# Antibody substitutions at the surface of an HTH iclR-type domain protein

The antibody Fv in this study covered a mostly helical surface of an HTH iclR-type domain-containing protein from Alphaproteobacteria. Nonpolar side chains shared this surface with histidines, several acidic residues and an arginine. All structures and outcomes described here were predicted by a model, and none was tested experimentally.

Target sequence, possibly one domain of the protein: MREALWALLMDAARSGRTLTYAEVARSLQLPPPHTIHKAALLIEDLMHSQAASNEPQLASFVVSKARGGLPAPGFFILARELGLYDGAGEGAEARAFVEGEHERCRSMY

Starting antibody: VH: QVQLQQSGPRLVRPSQTLSLTCAISGDSNPNRVKIYSWIRQSPSRGLEWLGRTFYNSNGRNDYAVSVKSRITVNPDTSRNQFTLQLNSVTPEDTALYYCARSKTMLFGGGFVFDYWGQGTLVTVSS VL: QSALTQPASVSGSPGQSITISCTGTSSDVGRLKGVSWYQQHPDKAPKVLLYEVDVRPSGVSSRFSGSKSGNTASLTISGLQAEDQADYHCSSLASRGETVFGGGTKLTVL

Structure prediction before any mutation:
């Protein structure tokens, strides 16, 4: 499941596209109930793994439409915990961080 | 599996510093962030979050505005514990104090408290 | 005075379903996002029942369910049992990044 998530987000990064949490859950065929929460747990695991390996965050390509295309609020909280970002979880500062992670992912992959 | 064991004095005089310790066992994954909080409970205010420490992440802390000027939460990773210091206490700080493990909710945001200490009733009185 | 408003008490009979509400009441509490619920028996520490609005941790009975609509989250207990008699607290993140709790609800099983 980790490898499938990684491959899915790698494809998004190479294509310059984002995915919603629901789209990730569907693409990974996660079984009901709470498929969005199950996807979020996998994304959280990927965030820890990439931070430990000093890799850019593929999780930045998973977004919420309700947040104007920003990742979910907990993405920014966990990014702070991982030492990657110490700013707001919304607004221009958050968008700049996400765009920076997108660029780092495109450069690396 | 995670256990939180509290210790500290149960009676503190007004204007002094309230100090409590929370010992952590069973939370040993070195590749995961660890977040711990102090929460207190009183009949008049109910449950009240006081602060959190990002335990193994250079000692960053968040504090509730109501106590921010008086509170310090100190992680001690070498002893698997963290402490609460609340300065200049008044009788209004009398409460049952809990430590708790906090986990980030990725999708919705915020924190869930999935393991709690046993609680320490602290009385602030002359 | 709590940024999250809960009814002070609710009651029900064994076998019934009851619902406890948790409503954001100030501009400082953002839209209820990640909501968690805790059960507290007398002289015991709180125990998590639900997080992320409706997700049950392992070991929590499926009789407990959660939902959210607008600024109100709800905890529903179906098939009410005597051991459900306890205090129930909701929690969420305020818009300023502080964790807040509701005032608590005392459930009496008649």
């Amino acid at each position: 499941m980790r490898e499938a998530l990684w491959a899915l987000l790698m494809d998004a990064a190479r294509s310059g596209r984002t995915l919603t949490y629901a789209e990730v859950a569907r693409s990974l065929q996660l079984p009901p109930p709470h498929t969005i929460h199950k996807a979020a747990l996998l994304i959280e695991d990927l965030m820890h793994s990439q931070a430990a390996s000093n890799e850019p965050q593929l999780a930045s390509f998973v977004v919420s439409k309700a947040r104007g295309g920003l990742p979910a609020p907990g993405f920014f909280i966990l990014a702070r915990e991982l030492g990657l970002y110490d700013g707001a979880g919304e607004g221009a500062e958050a968008r700049a961080f996400v765009e920076g992670e997108h660029e780092r992912c495109r450069s690396m992959y | 599996q995670v256990q939180l064991q509290q210790s500290g004095p149960r009676l503190v005089r007004p204007s002094q510093t309230l100090s409590l310790t929370c010992a952590i066992s069973g939370d040993s994954n070195p590749n995961r962030v660890k977040i711990y909080s102090w929460i207190r409970q009183s009949p008049s205010r109910g449950l009240e979050w006081l602060g959190r420490t990002f335990y193994n992440s250079n000692g960053r802390n968040d504090y509730a505005v109501s106590v921010k000027s008086r509170i310090t939460v100190n992680p001690d990773t070498s002893r698997n514990q963290f402490t609460l210091q609340l300065n200049s206490v008044t009788p209004e700080d009398t409460a049952l104090y809990y430590c708790a493990r906090s986990k980030t909710m990725l999708f919705g945001g915020g924190f869930v408290f999935d393991y709690w200490g046993q609680g320490t009733l602290v009385t602030v009185s002359s | 005075q709590s940024a999250l408003t809960q009814p002070a008490s609710v009651s029900g009979s064994p076998g019934q379903s009851i619902t406890i509400s948790c409503t954001g009441t100030s501009s400082d509490v953002g839209r209820l996002k990640g909501v968690s619920w805790y059960q507290q028996h007398p002289d015991k520490a709180p125990k998590v029942l639900l997080y992320e609005v409706d997700v049950r941790p392992s070991g929590v009975s499926s009789r407990f369910s959660g939902s959210k609509s607008g600024n109100t989250a709800s905890l529903t207990i179906s098939g009410l049992q005597a051991e459900d008699q306890a205090d129930y607290h909701c929690s969420s993140l305020a818009s300023r990044g502080e964790t807040v709790f509701g005032g608590g609800t005392k459930l009496t099983v008649l």

Residues are numbered sequentially along each chain rather than by an antibody scheme. Initially, the heavy-chain CDR-H3 loop lay against nonpolar target residues, including Ile36, Ala40, Ile77 and Leu78. CDR-H1 reached the target's Asp45, His48 and Glu81, CDR-H2 met Arg80, Glu81 and Asp86, and the light chain covered His34 and His37. Each mutant was made from, and compared with, the best design so far, called the parent sequence.

## Heavy-chain N58R

Heavy-chain Asn58, in CDR-H2, had no stable contact with the target. Replacing it with arginine left the prediction essentially unchanged, and the parent sequence was kept. The longer side chain only grazed the target's Leu82 and Gly83, apparently finding no partner for its charge.

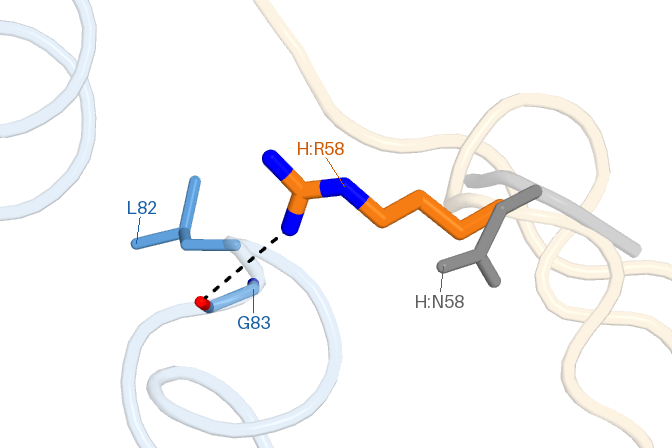
Heavy-chain N58R beside target Leu82 and Gly83, with the old side chain in gray, the new one in orange and target residues in blue. Only one of the repeated predictions is pictured each time, with dashes for its possible hydrogen bonds; the text follows the consensus of the predictions, so the two can differ.

## Heavy-chain G59A

The neighboring heavy-chain Gly59, also without a lasting target contact, became alanine. This mutant came out ahead in the prediction and became the parent sequence. Alanine rested against the target's Arg80, and heavy-chain Arg60 gained a backbone hydrogen bond to the same residue. Because alanine allows fewer backbone conformations than glycine, it may have steadied CDR-H2 while adding little bulk.

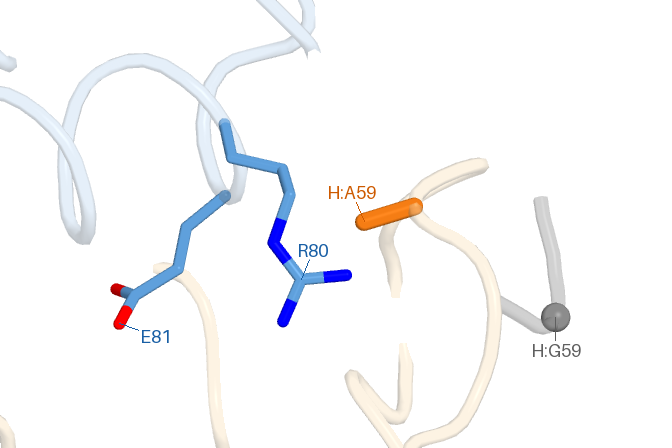
Heavy-chain G59A near target Arg80 and Glu81, with the old binder superimposed on the new pose.

## Heavy-chain G110D

Aspartate replaced heavy-chain Gly110, a CDR-H3 residue that lightly brushed the target's Ile77. The predicted effect was negative, so glycine stayed. Aspartate made no consistent target contact. An unpaired charge near a nonpolar patch may have been costly, or the loop may have lost useful flexibility.

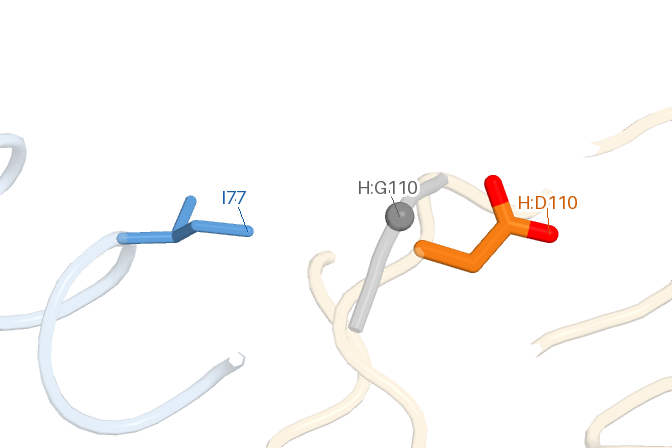
Heavy-chain G110D shown with target Ile77.

## Heavy-chain A59Y

Heavy-chain Ala59, which lay against the target's Arg80, was enlarged to tyrosine. The mutant underperformed in silico by a wide margin and was discarded. Tyrosine packed against and hydrogen-bonded to the target's Arg80 and Asp86, but its neighbors lost contacts. Heavy-chain Phe54 no longer packed against Arg80, and the hydrogen bonds from heavy-chain Ser57 and Arg60 to the target's Glu81 and Arg80 disappeared. Heavy-chain Arg52 also ended up near the like-charged Arg80. The bulky ring probably disrupted more than it added.

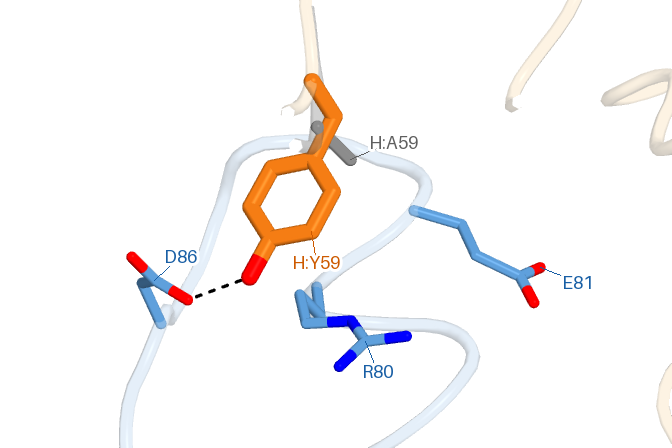
Heavy-chain A59Y with target Arg80, Glu81 and Asp86.

## Light-chain V55A

Light-chain Val55, in CDR-L2, touched the target's His34 and His37 before being trimmed to alanine. This mutant came out behind in the prediction, and valine was retained. Alanine reached only His37. Light-chain Glu52 and Asp54 gained contacts with that histidine, but light-chain Tyr51 lost its hydrogen bond and packing there, and Asp54 stopped packing against His34. A side chain large enough to span both histidines seemed to help organize this region.

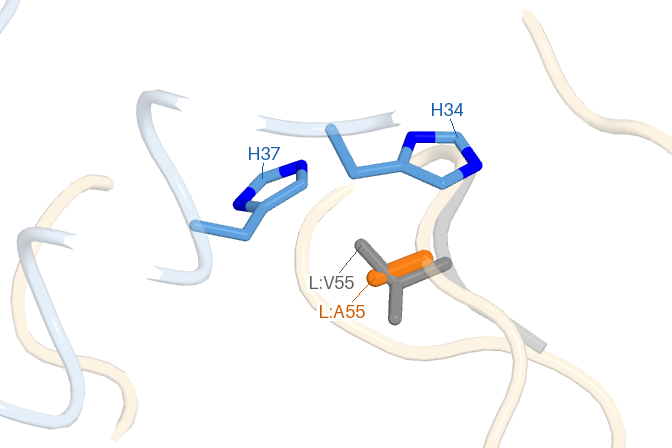
Light-chain V55A beside target His34 and His37.

## Heavy-chain T104L

In CDR-H3, heavy-chain Thr104 lay against the target's Ile77 and hydrogen-bonded to Glu81. With leucine in its place, the mutant outperformed the parent sequence in silico and was carried forward. Leucine gave up the hydrogen bond but contacted the target's Gly74, Ile77 and Leu78. Covering more nonpolar surface probably outweighed both that loss and the loss of packing between heavy-chain Ala59 and target Arg80.

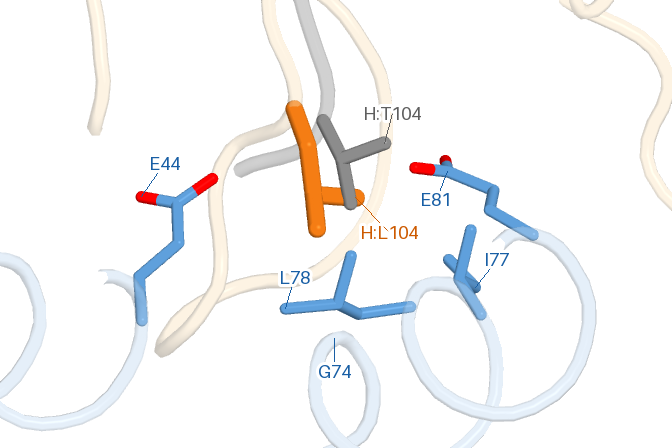
Heavy-chain T104L among target Glu44, Gly74, Ile77, Leu78 and Glu81.

## Heavy-chain I35V/F107I/F111Y and light-chain D54N

Before these substitutions, heavy-chain Ile35 in CDR-H1 touched the target's Glu81. In CDR-H3, Phe107 met the target's Tyr21 and Ile36, and Phe111 met its Ile77. Light-chain Asp54, in CDR-L2, hydrogen-bonded to target His34. The predicted effect of the combination was positive, and all four substitutions entered the parent sequence.

Heavy-chain Ile107 kept both earlier partners and added target Ala40. Heavy-chain Tyr111 stayed against Ile77 while gaining packing and a hydrogen bond with Glu81, which the shorter heavy-chain Val35 now scarcely reached. Light-chain Asn54 packed against His34 in place of the hydrogen bond. A closer nonpolar fit and the tyrosine hydroxyl were plausible contributors, but no substitution could be credited individually.

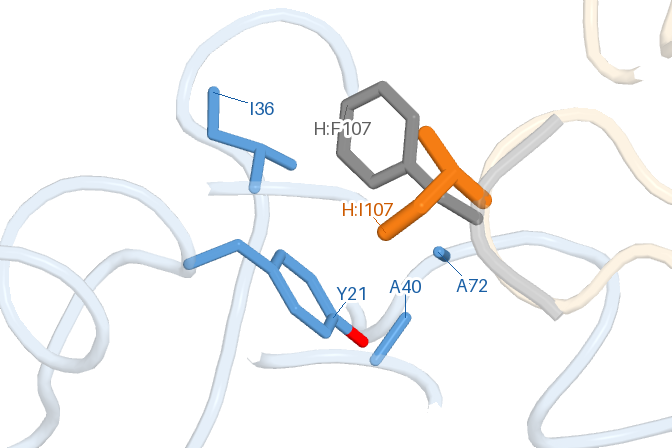
Heavy-chain F107I with target Tyr21, Ile36, Ala40 and Ala72.

## Heavy-chain L104I

Heavy-chain Leu104, now resting on the target's Ile77 and Leu78, was exchanged for isoleucine. The two came out about level in the prediction, so leucine remained. Isoleucine contacted Gly74 and Ile77, while heavy-chain Val33 picked up target Leu82. Either isomer apparently supplied comparable nonpolar coverage.

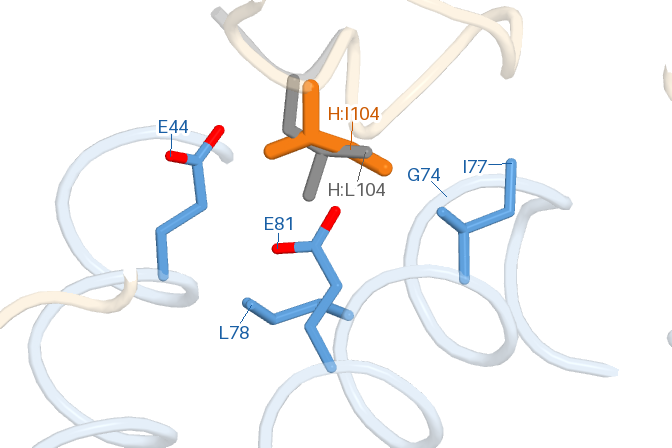
Heavy-chain L104I among target Glu44, Gly74, Ile77, Leu78 and Glu81.

## Heavy-chain Y111K

Lysine replaced heavy-chain Tyr111, which had packed against the target's Ile77 and Glu81 and hydrogen-bonded to the latter. The mutant underperformed in silico and was set aside. Lysine formed a salt bridge with Glu81, but the ring's packing vanished, as did a salt bridge between heavy-chain Arg32 and target Glu44. The new charge pair probably could not repay those losses.

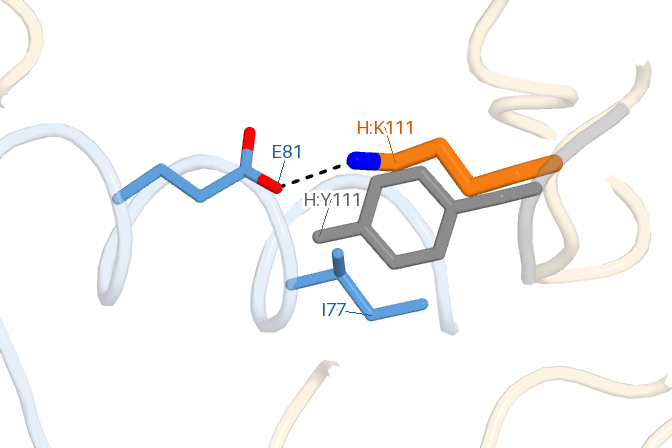
Heavy-chain Y111K beside target Ile77 and Glu81.

## Heavy-chain V33R/R60K/L106I and light-chain V55S

Heavy-chain Val33, in CDR-H1, touched target Glu81 and made a backbone hydrogen bond to His48. Heavy-chain Arg60 made a salt bridge with target Asp86 and a backbone hydrogen bond to Arg80. Heavy-chain Leu106, in CDR-H3, nestled against target Ala40, Ile43, Glu44 and Gly74, while light-chain Val55 spanned His34 and His37. With all four replaced, the mutant came out far behind in the prediction, and none of the substitutions was kept.

Heavy-chain Arg33 formed salt bridges with target Glu44 and Glu81, but the adjacent Arg32 lost its hold on His48. Heavy-chain Lys60 and light-chain Ser55 had no stable target contacts. Heavy-chain Ile106 preserved a backbone hydrogen bond with Gly74 but lost Ile43. Losses across several loops likely outweighed the new salt bridges, although their separate effects were unresolved.

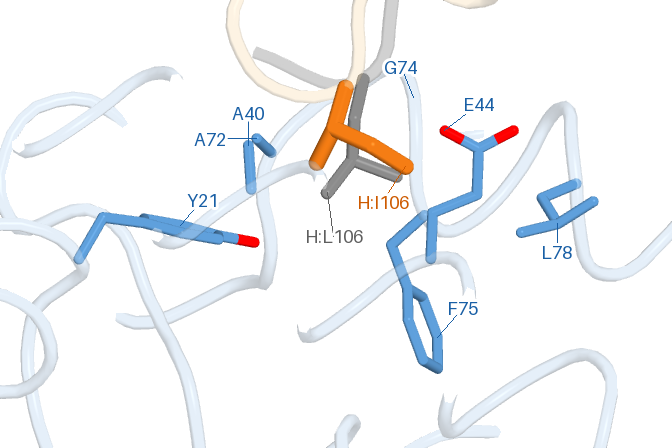
Heavy-chain L106I with target Tyr21, Ala40, Glu44, Ala72, Gly74, Phe75 and Leu78.

## Light-chain L93A

Light-chain Leu93, in CDR-L3, only skimmed the target's Ile77. Shortening it to alanine had a roughly neutral predicted effect, and the parent sequence stood. Alanine made no persistent contact. Elsewhere, heavy-chain Leu106 gained target Phe75, and heavy-chain Val33 lost its hydrogen bond to His48. The light-chain leucine had probably contributed little.

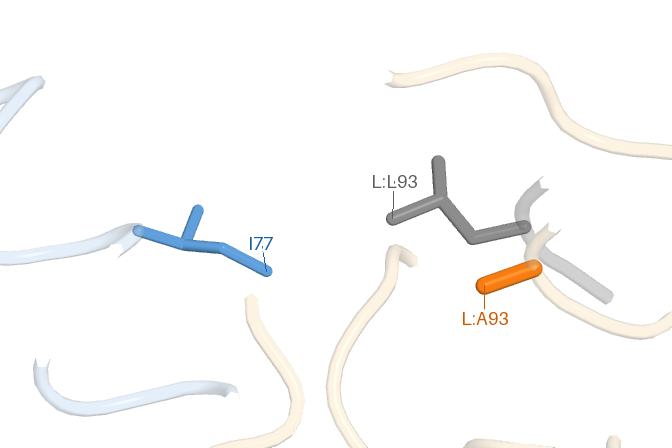
Light-chain L93A shown with target Ile77.

## Heavy-chain V35S/G108S/G110S and light-chain V55I

Heavy-chain Val35, Gly108 and Gly110 made only glancing contacts with the target's Glu81, Pro73 and Ile77, respectively, while light-chain Val55 lay against His34 and His37. The mutant with three serines and an isoleucine performed on a par with the parent sequence in silico and was not adopted.

The serines made little or no target contact, and isoleucine still covered both histidines. Some nearby contacts shifted, including the loss of packing between heavy-chain Tyr111 and target Ile77. The substitutions may each have been tolerated, or their effects may have canceled.

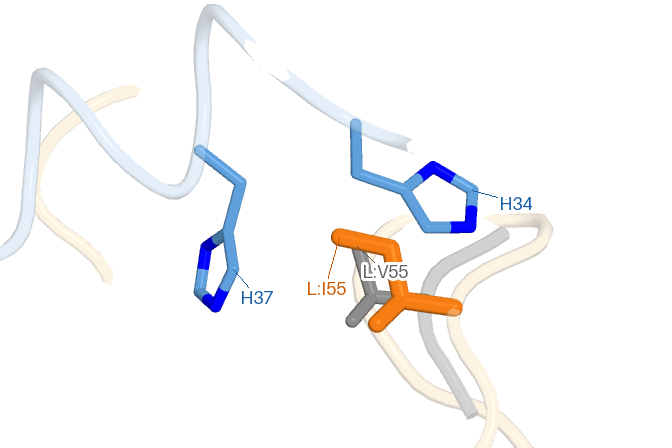
Light-chain V55I beside target His34 and His37.

## Heavy-chain F54V

Heavy-chain Phe54, in CDR-H2, lay across the target's Arg80 and Glu81. Changing it to valine made little difference to the prediction, and phenylalanine was kept. Valine retained only Glu81, and heavy-chain Ser57 lost its hydrogen bond to that residue's backbone. New packing by heavy-chain Val33 and Val35, against target His48 and Glu81 respectively, may have compensated.

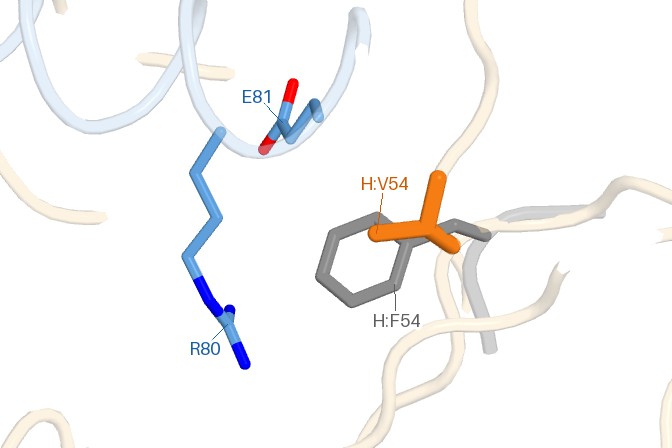
Heavy-chain F54V with target Arg80 and Glu81.

## Light-chain V55Y

Tyrosine replaced light-chain Val55, which had contacted the target's His34 and His37. The mutant came out about even in the prediction, leaving the parent sequence in place. Tyrosine touched the same histidines, suggesting that extra bulk offered little once both were covered.

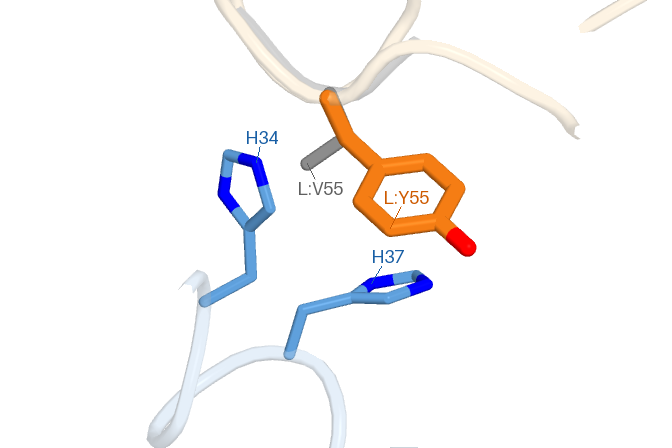
Light-chain V55Y beside target His34 and His37.

## The resulting design

The best design carried heavy-chain I35V/G59A/T104L/F107I/F111Y and light-chain D54N. It came out far ahead of the starting antibody in the prediction, and its interface was modelled with confidence.

Final antibody: VH: QVQLQQSGPRLVRPSQTLSLTCAISGDSNPNRVKVYSWIRQSPSRGLEWLGRTFYNSNARNDYAVSVKSRITVNPDTSRNQFTLQLNSVTPEDTALYYCARSKLMLIGGGYVFDYWGQGTLVTVSS VL: QSALTQPASVSGSPGQSITISCTGTSSDVGRLKGVSWYQQHPDKAPKVLLYEVNVRPSGVSSRFSGSKSGNTASLTISGLQAEDQADYHCSSLASRGETVFGGGTKLTVL

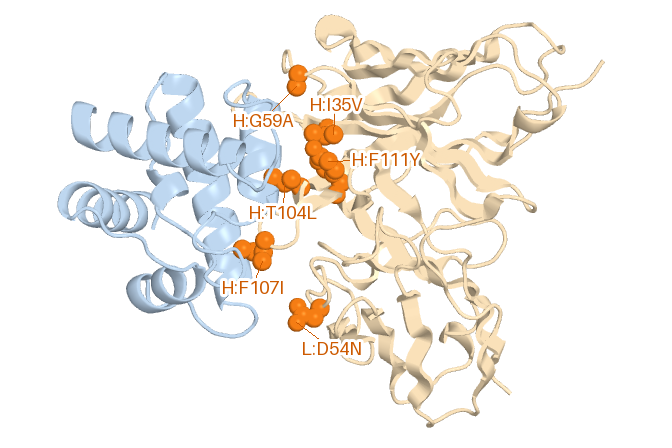
The whole final complex, with the target in pale blue, the binder in pale orange and side chains that differ from the start as orange spheres.

## What the predictions favored

The predictions favored aliphatic side chains at heavy-chain positions 104, 106 and 107, covering the target's nonpolar surface around Ile36, Ala40, Ile77 and Leu78. Tyrosine suited heavy-chain position 111, combining packing with a hydrogen bond to target Glu81. Alanine was preferred to glycine or tyrosine at heavy-chain position 59, and light-chain position 55 did best with valine or a larger side chain spanning target His34 and His37.

The best design also held salt bridges from heavy-chain Arg32, Arg60 and Asp62 to the target's Glu44 and Asp45, Asp86, and Arg80, respectively, although none of these three was substituted alone. The predictions argued against aspartate at heavy-chain position 110, lysine at 111, a bulky ring at 59 and a shortened side chain at light-chain position 55. New hydrogen bonds and salt bridges did not ensure a predicted gain when established contacts were lost along the way.